# Tuning a helical minibinder against a DUF3168 protein

The target is a DUF3168 domain-containing protein, or one domain of it: MSIRESIANNLVDTLQAVITPVNIKYVTREPFDFAKLSSAQFPAILVRSAGEDREDSSIGGSITQRMATINYDLICYVKGSVIDTARNNIIAAIEDGLDVDRSRGGFALDTQITQVEIDEGSIDPVGGVIITVRVLYQYNRGAT

The starting binder has 66 residues: DDDEIEELEEMAMFVRLALRLHRILLRRAERNGGRYSREQREDLRNIIANIEAMLAAVEAELAERQ

Modelled complex:
Amino acid sequence: MSIRESIANNLVDTLQAVITPVNIKYVTREPFDFAKLSSAQFPAILVRSAGEDREDSSIGGSITQRMATINYDLICYVKGSVIDTARNNIIAAIEDGLDVDRSRGGFALDTQITQVEIDEGSIDPVGGVIITVRVLYQYNRGAT
Amino acid sequence: DDDEIEELEEMAMFVRLALRLHRILLRRAERNGGRYSREQREDLRNIIANIEAMLAAVEAELAERQ
């Protein structure tokens, strides 16, 4: 299993375990089956890989490690009578949940939320948030 | 019958939200110039097309039941 796969699995497992300030009901890496999705599954999060940057961190012959930054977009679906409160609750839940262990179970050096974007407008009583998460990890050249 | 209409209306709401969120993602992906690969952008376009088709089908079903 690659380091990237381990990080993605940790993200899903970590978010699925969140129960405060809101219980995250459904987390997946697979596109939703919209015909079967229901409000019972809200808050729901789709975790999508959003690209990776790699750079050589070697200085001289004694350092053979590379650094990689993986970005994930968390597409969050929420429901509530006050939709901005529901958005703020899921943002807080994700931030607190990910901060428990920034190392992604030891596969990464750090985890950061780098962007929060809400859906403008109203589709009462539902709304959304896109949260971009950046994960920094280190690997040996030729091993990922 | 009224329960089925409510379920379709809820599904339409959710599908509209999904469409809005994915269109935001595609707009960002097209501006970022390299963060998303060509394959990832194409996949996102395919996802959006599927959501658009689902919305059209749900809206047609709602219209027929009125």
């Amino acid at each position: 299993m690659s380091i990237r796969e381990s990080i993605a699995n940790n993200l899903v497992d970590t978010l699925q375990a969140v129960i405060t300030p809101v219980n995250i009901k459904y987390v997946t890496r697979e596109p939703f089956d919209f015909a079967k999705l229901s409000s019972a599954q809200f808050p729901a999060i789709l975790v999508r890989s959003a690209g990776e940057d790699r750079e050589d961190s070697s200085i001289g012959g004694s350092i053979t490690q590379r650094m990689a930054t993986i970005n994930y977009d968390l597409i969050c679906y929420v429901k509530g009578s006050v939709i901005d409160t529901a958005r703020n609750n899921i943002i807080a839940a994700i931030e607190d949940g990910l901060d428990v262990d920034r190392s992604r179970g030891g596969f990464a050096l750090d985890t950061q939320i780098t962007q929060v974007e809400i859906d403008e407008g109203s589709i009462d009583p539902v709304g959304g948030v896109i949260i971009t998460v950046r994960v920094l990890y280190q690997y040996n050249r030729g091993a990922t | 019958d009224d329960d089925e209409i409510e379920e379709l209306e809820e599904m339409a709401m959710f599908v509209r939200l999904a469409l809005r969120l994915h269109r935001i993602l595609l707009r960002r992906a097209e501006r970022n110039g390299g963060r998303y690969s060509r394959e990832q952008r194409e996949d996102l376009r395919n996802i959006i097309a599927n959501i658009e088709a689902m919305l059209a089908a749900v809206e047609a079903e709602l219209a027929e039941r009125q």

The site spans a face of the target's strands, including Ile75, Tyr77 and Ile130, with charged residues such as Arg48, Asp73 and Glu117 nearby. Flanking it are a short helix carrying Phe34 and a loop around Ile123. The binder lays its first helix across this surface, while its second touches one side.

All structures and binding effects here are computed, with none measured in an experiment. Each variant makes one substitution in the binder and is compared with the reference, the best design so far.

## The middle of the first helix

Q: What does Ala18Leu do to the starting design?

A: It is predicted to impair binding. Alanine packs against target Phe34 and Tyr77, and leucine reaches those same rings with no new partner. The space probably suits a small side chain. Gains elsewhere, including a salt bridge from binder Arg27 to target Glu117, do not compensate, and the starting design remains the reference.

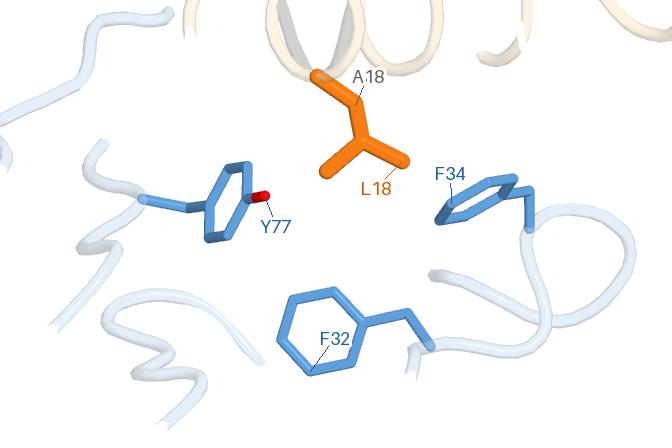
Ala18Leu near target Phe32, Phe34 and Tyr77, with the old side chain gray, the new one orange and the target's residues blue. Each close-up shows one of several predicted models, with close polar atoms joined by dashes; only those that persist from model to model count as bonds in the text.

Q: How does Met13Arg fare?

A: Predicted binding is about the same, so the reference stands. Methionine lies against target Ile123, Pro125 and Val126, whereas arginine touches only Ile123. The wider hydrophobic contact appears to be dispensable.

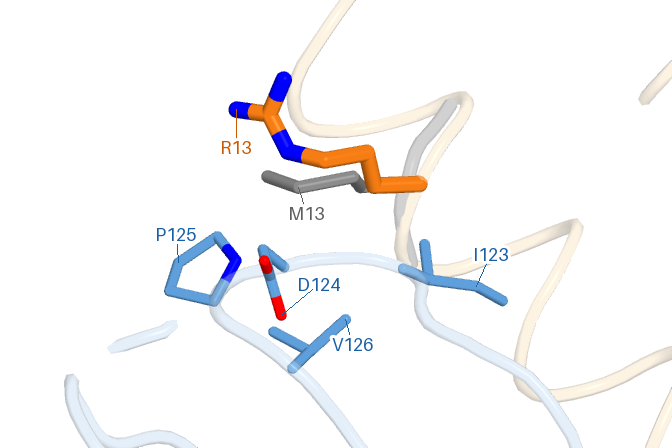
Met13Arg beside target Ile123, Asp124, Pro125 and Val126.

Q: And Arg16Met, one turn along the helix?

A: The modelled interaction is essentially unchanged, and arginine stays. It only grazes target Ile123, while methionine settles against it. That nonpolar contact is probably too peripheral to count for much.

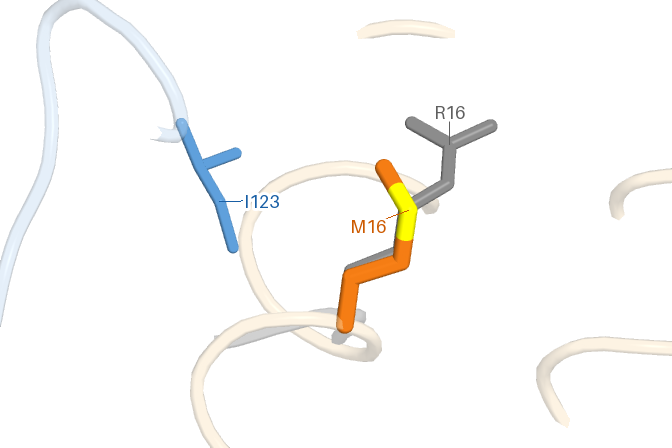
Arg16Met next to target Ile123.

## Around target Arg48 and Phe34

Q: What happens with Ile47Asp, in the second helix?

A: This is a predicted gain, and the variant becomes the reference. Isoleucine hardly reaches target Arg48, but aspartate forms a salt bridge with it. Binder Asp43 loses its own bridge to that arginine, so the pairing moves from one position to another. Position 47 may be the better place from which to meet the positive charge.

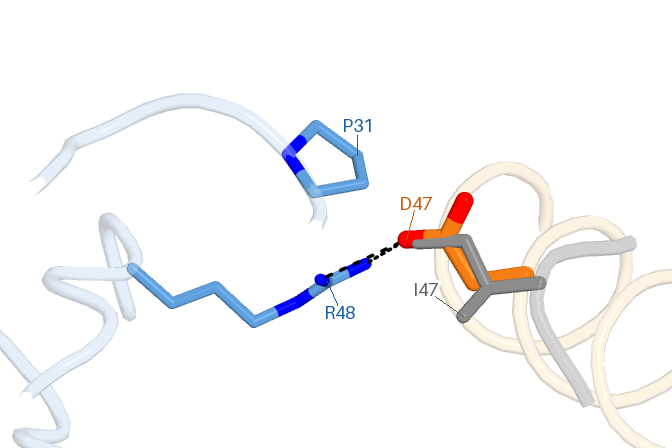
Ile47Asp with target Pro31 and Arg48.

Q: With Asp47 in place, what does Met11Arg do?

A: It makes little difference to predicted binding and is not kept. Methionine packs on target Phe34 and Ala35, while arginine only brushes Ala35. Binder Phe14 also loses touch with target Phe34, but binder His22 and Ile51 pick up contact with that ring, which may offset the losses.

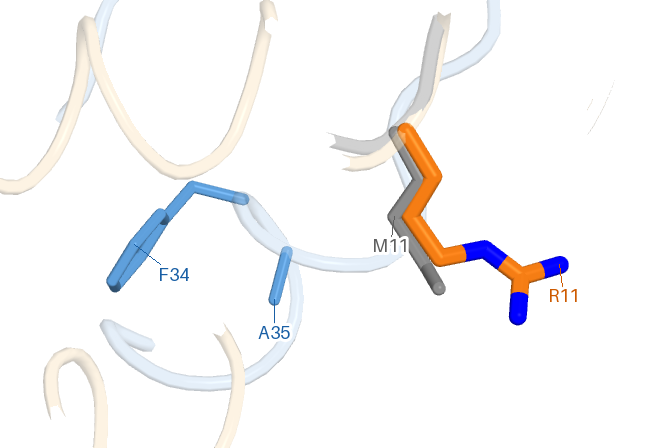
Met11Arg beside target Phe34 and Ala35.

Q: How does Tyr36Trp, in the binder's loop, compare?

A: The variant comes out level with the reference in predicted binding, and tyrosine stays. Both rings rest on target Ala50, but tryptophan lacks tyrosine's hydrogen bond to target Asp73. Binder His22 also slips off target Ile75. Neither contact seems essential.

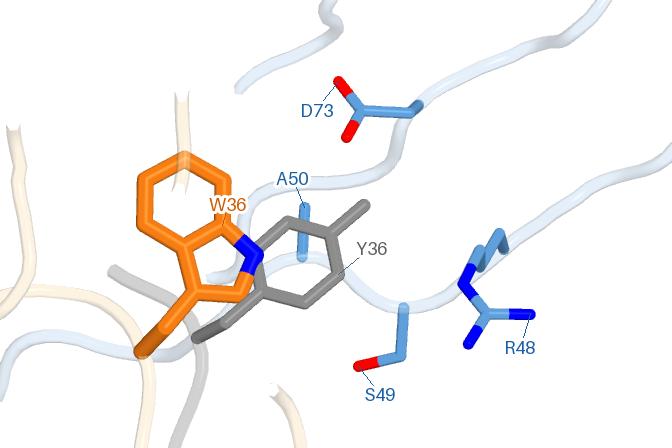
Tyr36Trp near target Arg48, Ser49, Ala50 and Asp73.

Q: What about Met54Gln, back in the second helix?

A: The modelled interaction gets stronger, and Gln54 joins Asp47 in the new reference. Methionine simply packs against target Phe34. Glutamine keeps that packing and adds hydrogen bonds to the backbone of target Phe32 and Phe34. Its amide plausibly satisfies polar groups that methionine cannot.

The first helix's contacts shift too. Binder Glu7 now touches target Ser38 and hydrogen-bonds to the side chain and backbone of Ser39. Binder Met11 leaves target Ala35, and binder Phe14 leaves target Leu37 and Ser38. This rearrangement may contribute to the predicted gain.

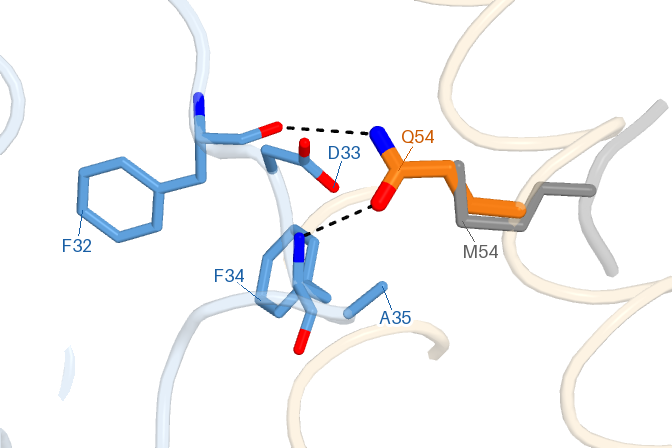
Met54Gln alongside target Phe32, Asp33, Phe34 and Ala35.

## The target's strands and the binder's turn

Q: What is the effect of Ile24Met?

A: There is no clear change in predicted binding, so the reference holds. Isoleucine packs against target Asp119 and Ile130, and the longer methionine reaches Glu117 as well. Touching an acidic residue with a nonpolar chain may offer little. Elsewhere, binder Met11 gains contact with target Ser39 while binder Phe14 loses target Phe34.

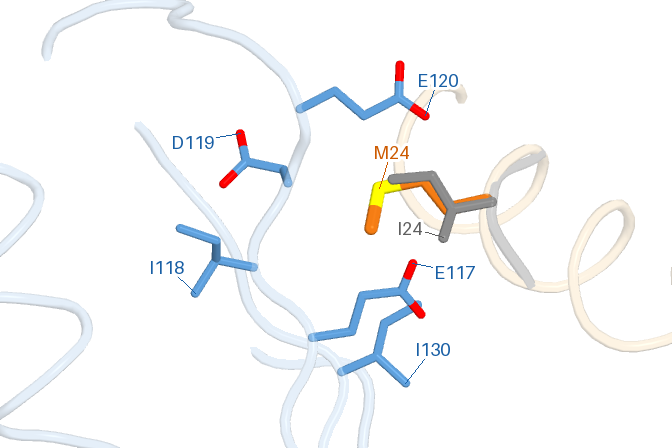
Ile24Met among target Glu117, Asp119 and Ile130.

Q: Where does Arg35Gln, at the end of the first helix, leave the design?

A: Predicted binding stays about where it was, and the substitution is dropped. Glutamine keeps arginine's contact with target Asn71, and its backbone hydrogen-bonds to that of target Gly51. Binder Gln40 also gains packing and a hydrogen bond at target Ala50. The contacts do not explain why these additions bring no benefit.

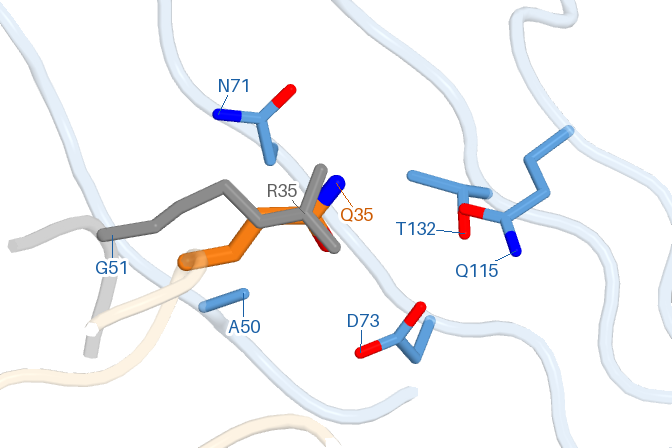
Arg35Gln near target Ala50, Gly51, Asn71 and Asp73.

Q: What does Tyr36Phe do?

A: It is neutral for predicted binding and is not adopted. Removing the hydroxyl removes the hydrogen bond to target Asp73, while the ring stays on target Ala50. Binder His22 again loses target Ile75. Together with the tryptophan variant, this suggests that the hydrogen bond is optional.

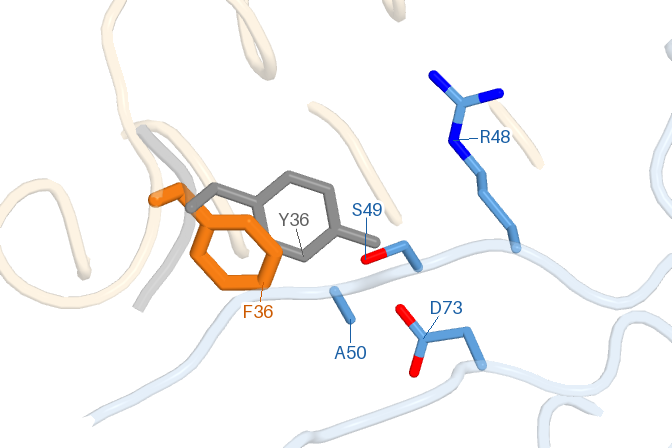
Tyr36Phe with target Arg48, Ser49, Ala50 and Asp73.

## Along the first helix

Q: What does Met11Arg do now that the reference carries Gln54?

A: This time the variant is a poorer predicted binder, and methionine stays. In this reference, Met11 nestles among target Phe34, Leu37, Ser38 and Phe42. Arginine gives up that site to pack on target Ala35 and hydrogen-bond to its backbone. Binder Phe14 picks up contacts with target Leu37, Ser38 and Ser39, but binder Glu7 loses its hold on the serines.

The likely lesson is that context matters. With Gln54 present, Met11 occupies a largely hydrophobic niche, so the same substitution has more to disrupt.

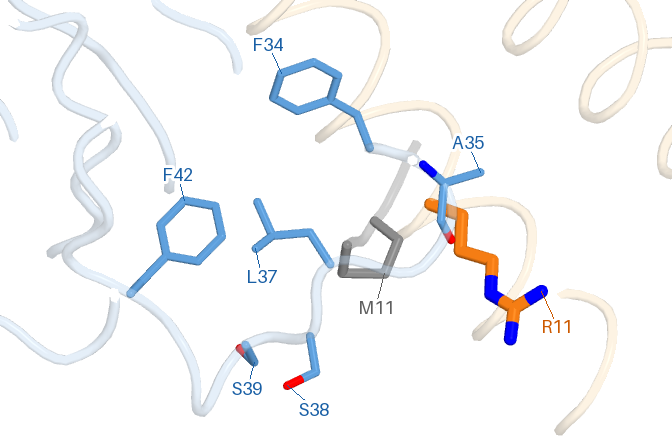
Met11Arg near target Phe34, Ala35, Leu37, Ser38, Ser39 and Phe42.

Q: How does the charge reversal Arg16Glu turn out?

A: The modelled interaction holds steady, as does the reference. Glutamate packs on target Ile123, which arginine scarcely meets. Positive, negative and nonpolar side chains all perform similarly here, as one would expect at a mostly exposed position.

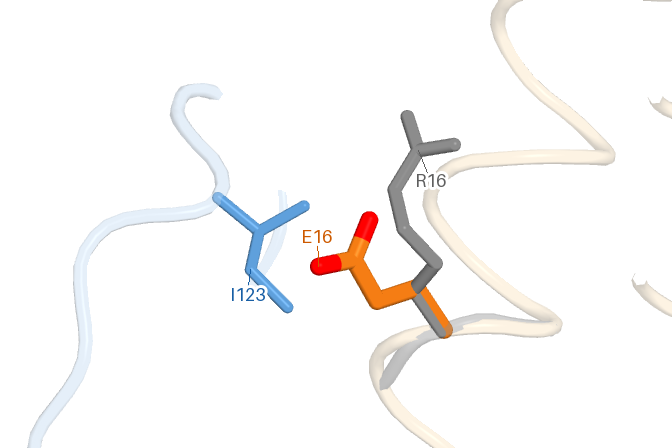
Arg16Glu beside target Ile123.

Q: What comes of Arg28Ser?

A: The variant is predicted to bind about as well as the reference, which is retained. Arginine forms salt bridges with target Asp73 and Glu117 and hydrogen bonds with target Gln115 and Thr132. Serine makes no lasting contact. New hydrogen bonds from binder Arg20 and Arg35 to the target's backbone may compensate. The arginine network may also be worth less than it looks, since charged groups must shed water to pair up.

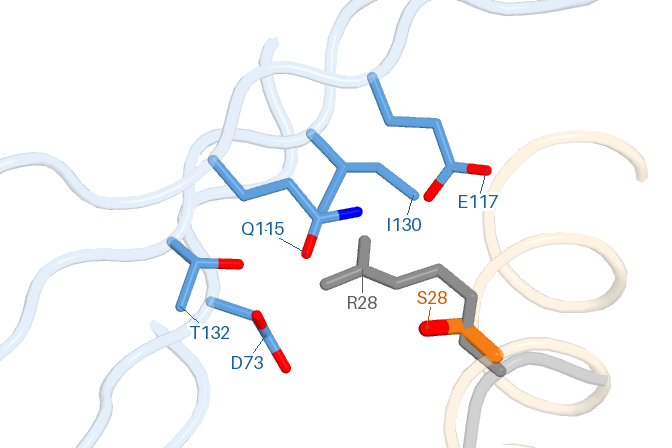
Arg28Ser facing target Asp73, Gln115, Glu117 and Thr132.

Q: And Arg35Ser?

A: Predicted binding barely moves, so arginine stays. Serine trades the packing on target Asn71 for a hydrogen bond to the backbone of target Ala50. Considering the glutamine result too, this position seems to need neither length nor positive charge.

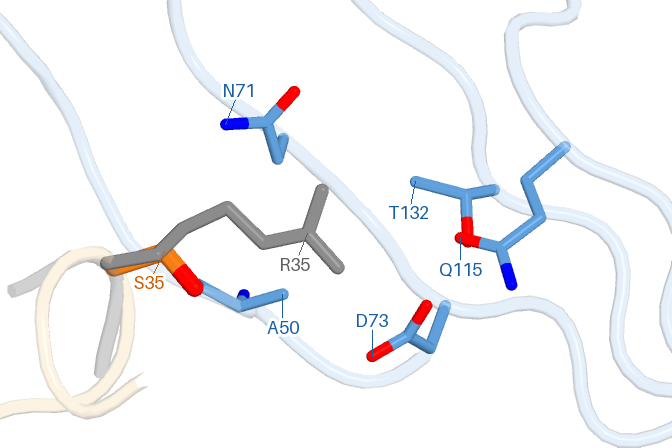
Arg35Ser near target Ala50, Asn71 and Asp73.

Q: What follows from Leu25Asp?

A: The result is a large predicted loss, and leucine is kept. In the reference it packs against target Asp73. The variant cannot be placed on the target with confidence, so its contacts are unknown. A plausible cause is that aspartate puts a negative charge beside Asp73 while removing nonpolar surface near target Ile75 and Ile130.

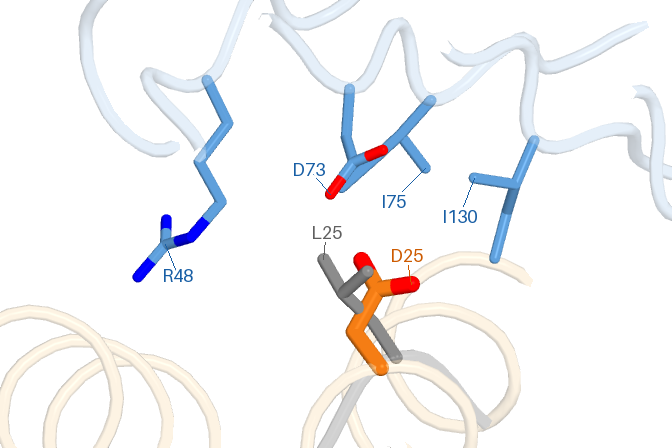
Leu25Asp, overlaid on the reference pose, with target Arg48, Asp73, Ile75 and Ile130.

Q: How does Arg28Val compare?

A: It leaves predicted binding much the same and is not carried forward. Like serine, valine gives up the salt bridges and hydrogen bonds and finds no steady partner. Binder Arg35 again gains a backbone hydrogen bond to target Gly51. Both a polar and a nonpolar replacement are tolerated, suggesting that the interface does not depend on Arg28.

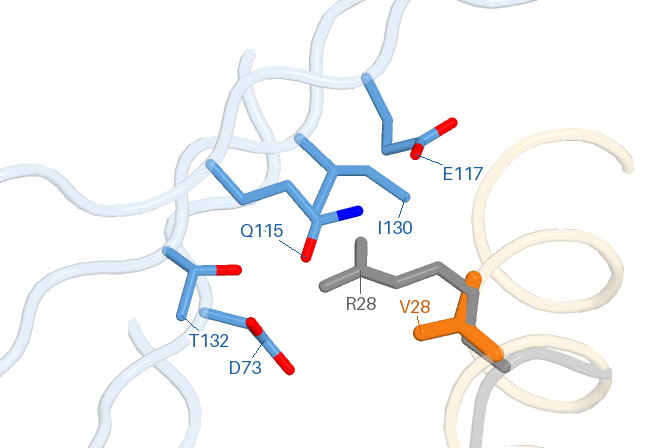
Arg28Val facing target Asp73, Gln115, Glu117 and Thr132.

Q: What does Leu17Phe do?

A: The variant is predicted to bind far worse, and the reference is unchanged. Leucine fits against target Tyr77, Asp119, Val126, Gly127 and Gly128. Phenylalanine keeps these contacts except for Asp119, while binder Glu7 loses its contacts with target Ser38 and Ser39. Those changes alone hardly explain so large a drop. Because the glycines present bare backbone, a rigid ring may have little room to settle and may displace the helix.

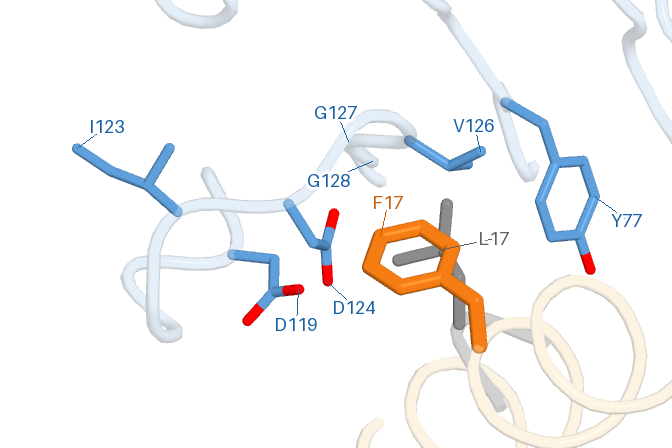
Leu17Phe against target Tyr77, Asp119, Val126, Gly127 and Gly128.

## What the target wants

The best design carries Ile47Asp and Met54Gln. It is a far better predicted binder than the starting design, and its interface is modelled with confidence.

Its sequence is: DDDEIEELEEMAMFVRLALRLHRILLRRAERNGGRYSREQREDLRNDIANIEAQLAAVEAELAERQ

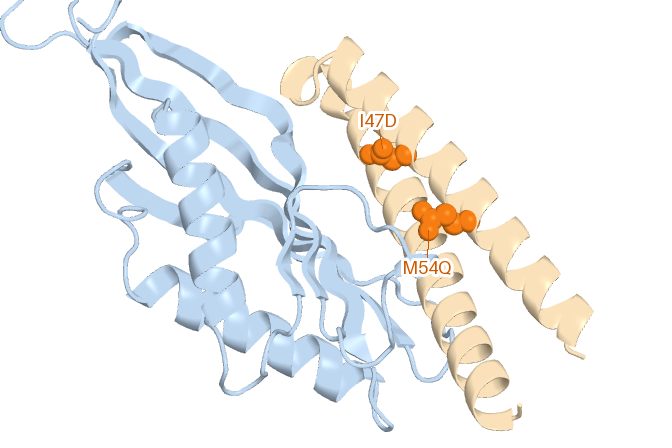
The whole final complex, with the target pale blue, the binder pale orange and the side chains that differ from the start as orange spheres.

The predictions favor a closely fitted nonpolar face on the binder's first helix. That means leucine at 17 against target Tyr77 and the glycines, a small alanine at 18 beside target Phe34, and leucine at 25. With Gln54 present, they also favor methionine at 11, among target Phe34, Leu37 and Phe42. Binder Phe14 and Leu21 pack extensively on the same surface, though neither is tested by substitution.

On the second helix, the predictions favor polar side chains with specific partners: aspartate at 47 for target Arg48, and glutamine at 54 for the backbone around target Phe34. Binder positions 13, 16, 24, 28, 35 and 36 accept the replacements tried, and extra contacts there bring no clear predicted gain.

The substitutions to avoid, by these predictions, are those that add bulk at 17 or 18, put a negative charge at 25 beside target Asp73, or place arginine at 11 once methionine occupies its hydrophobic niche.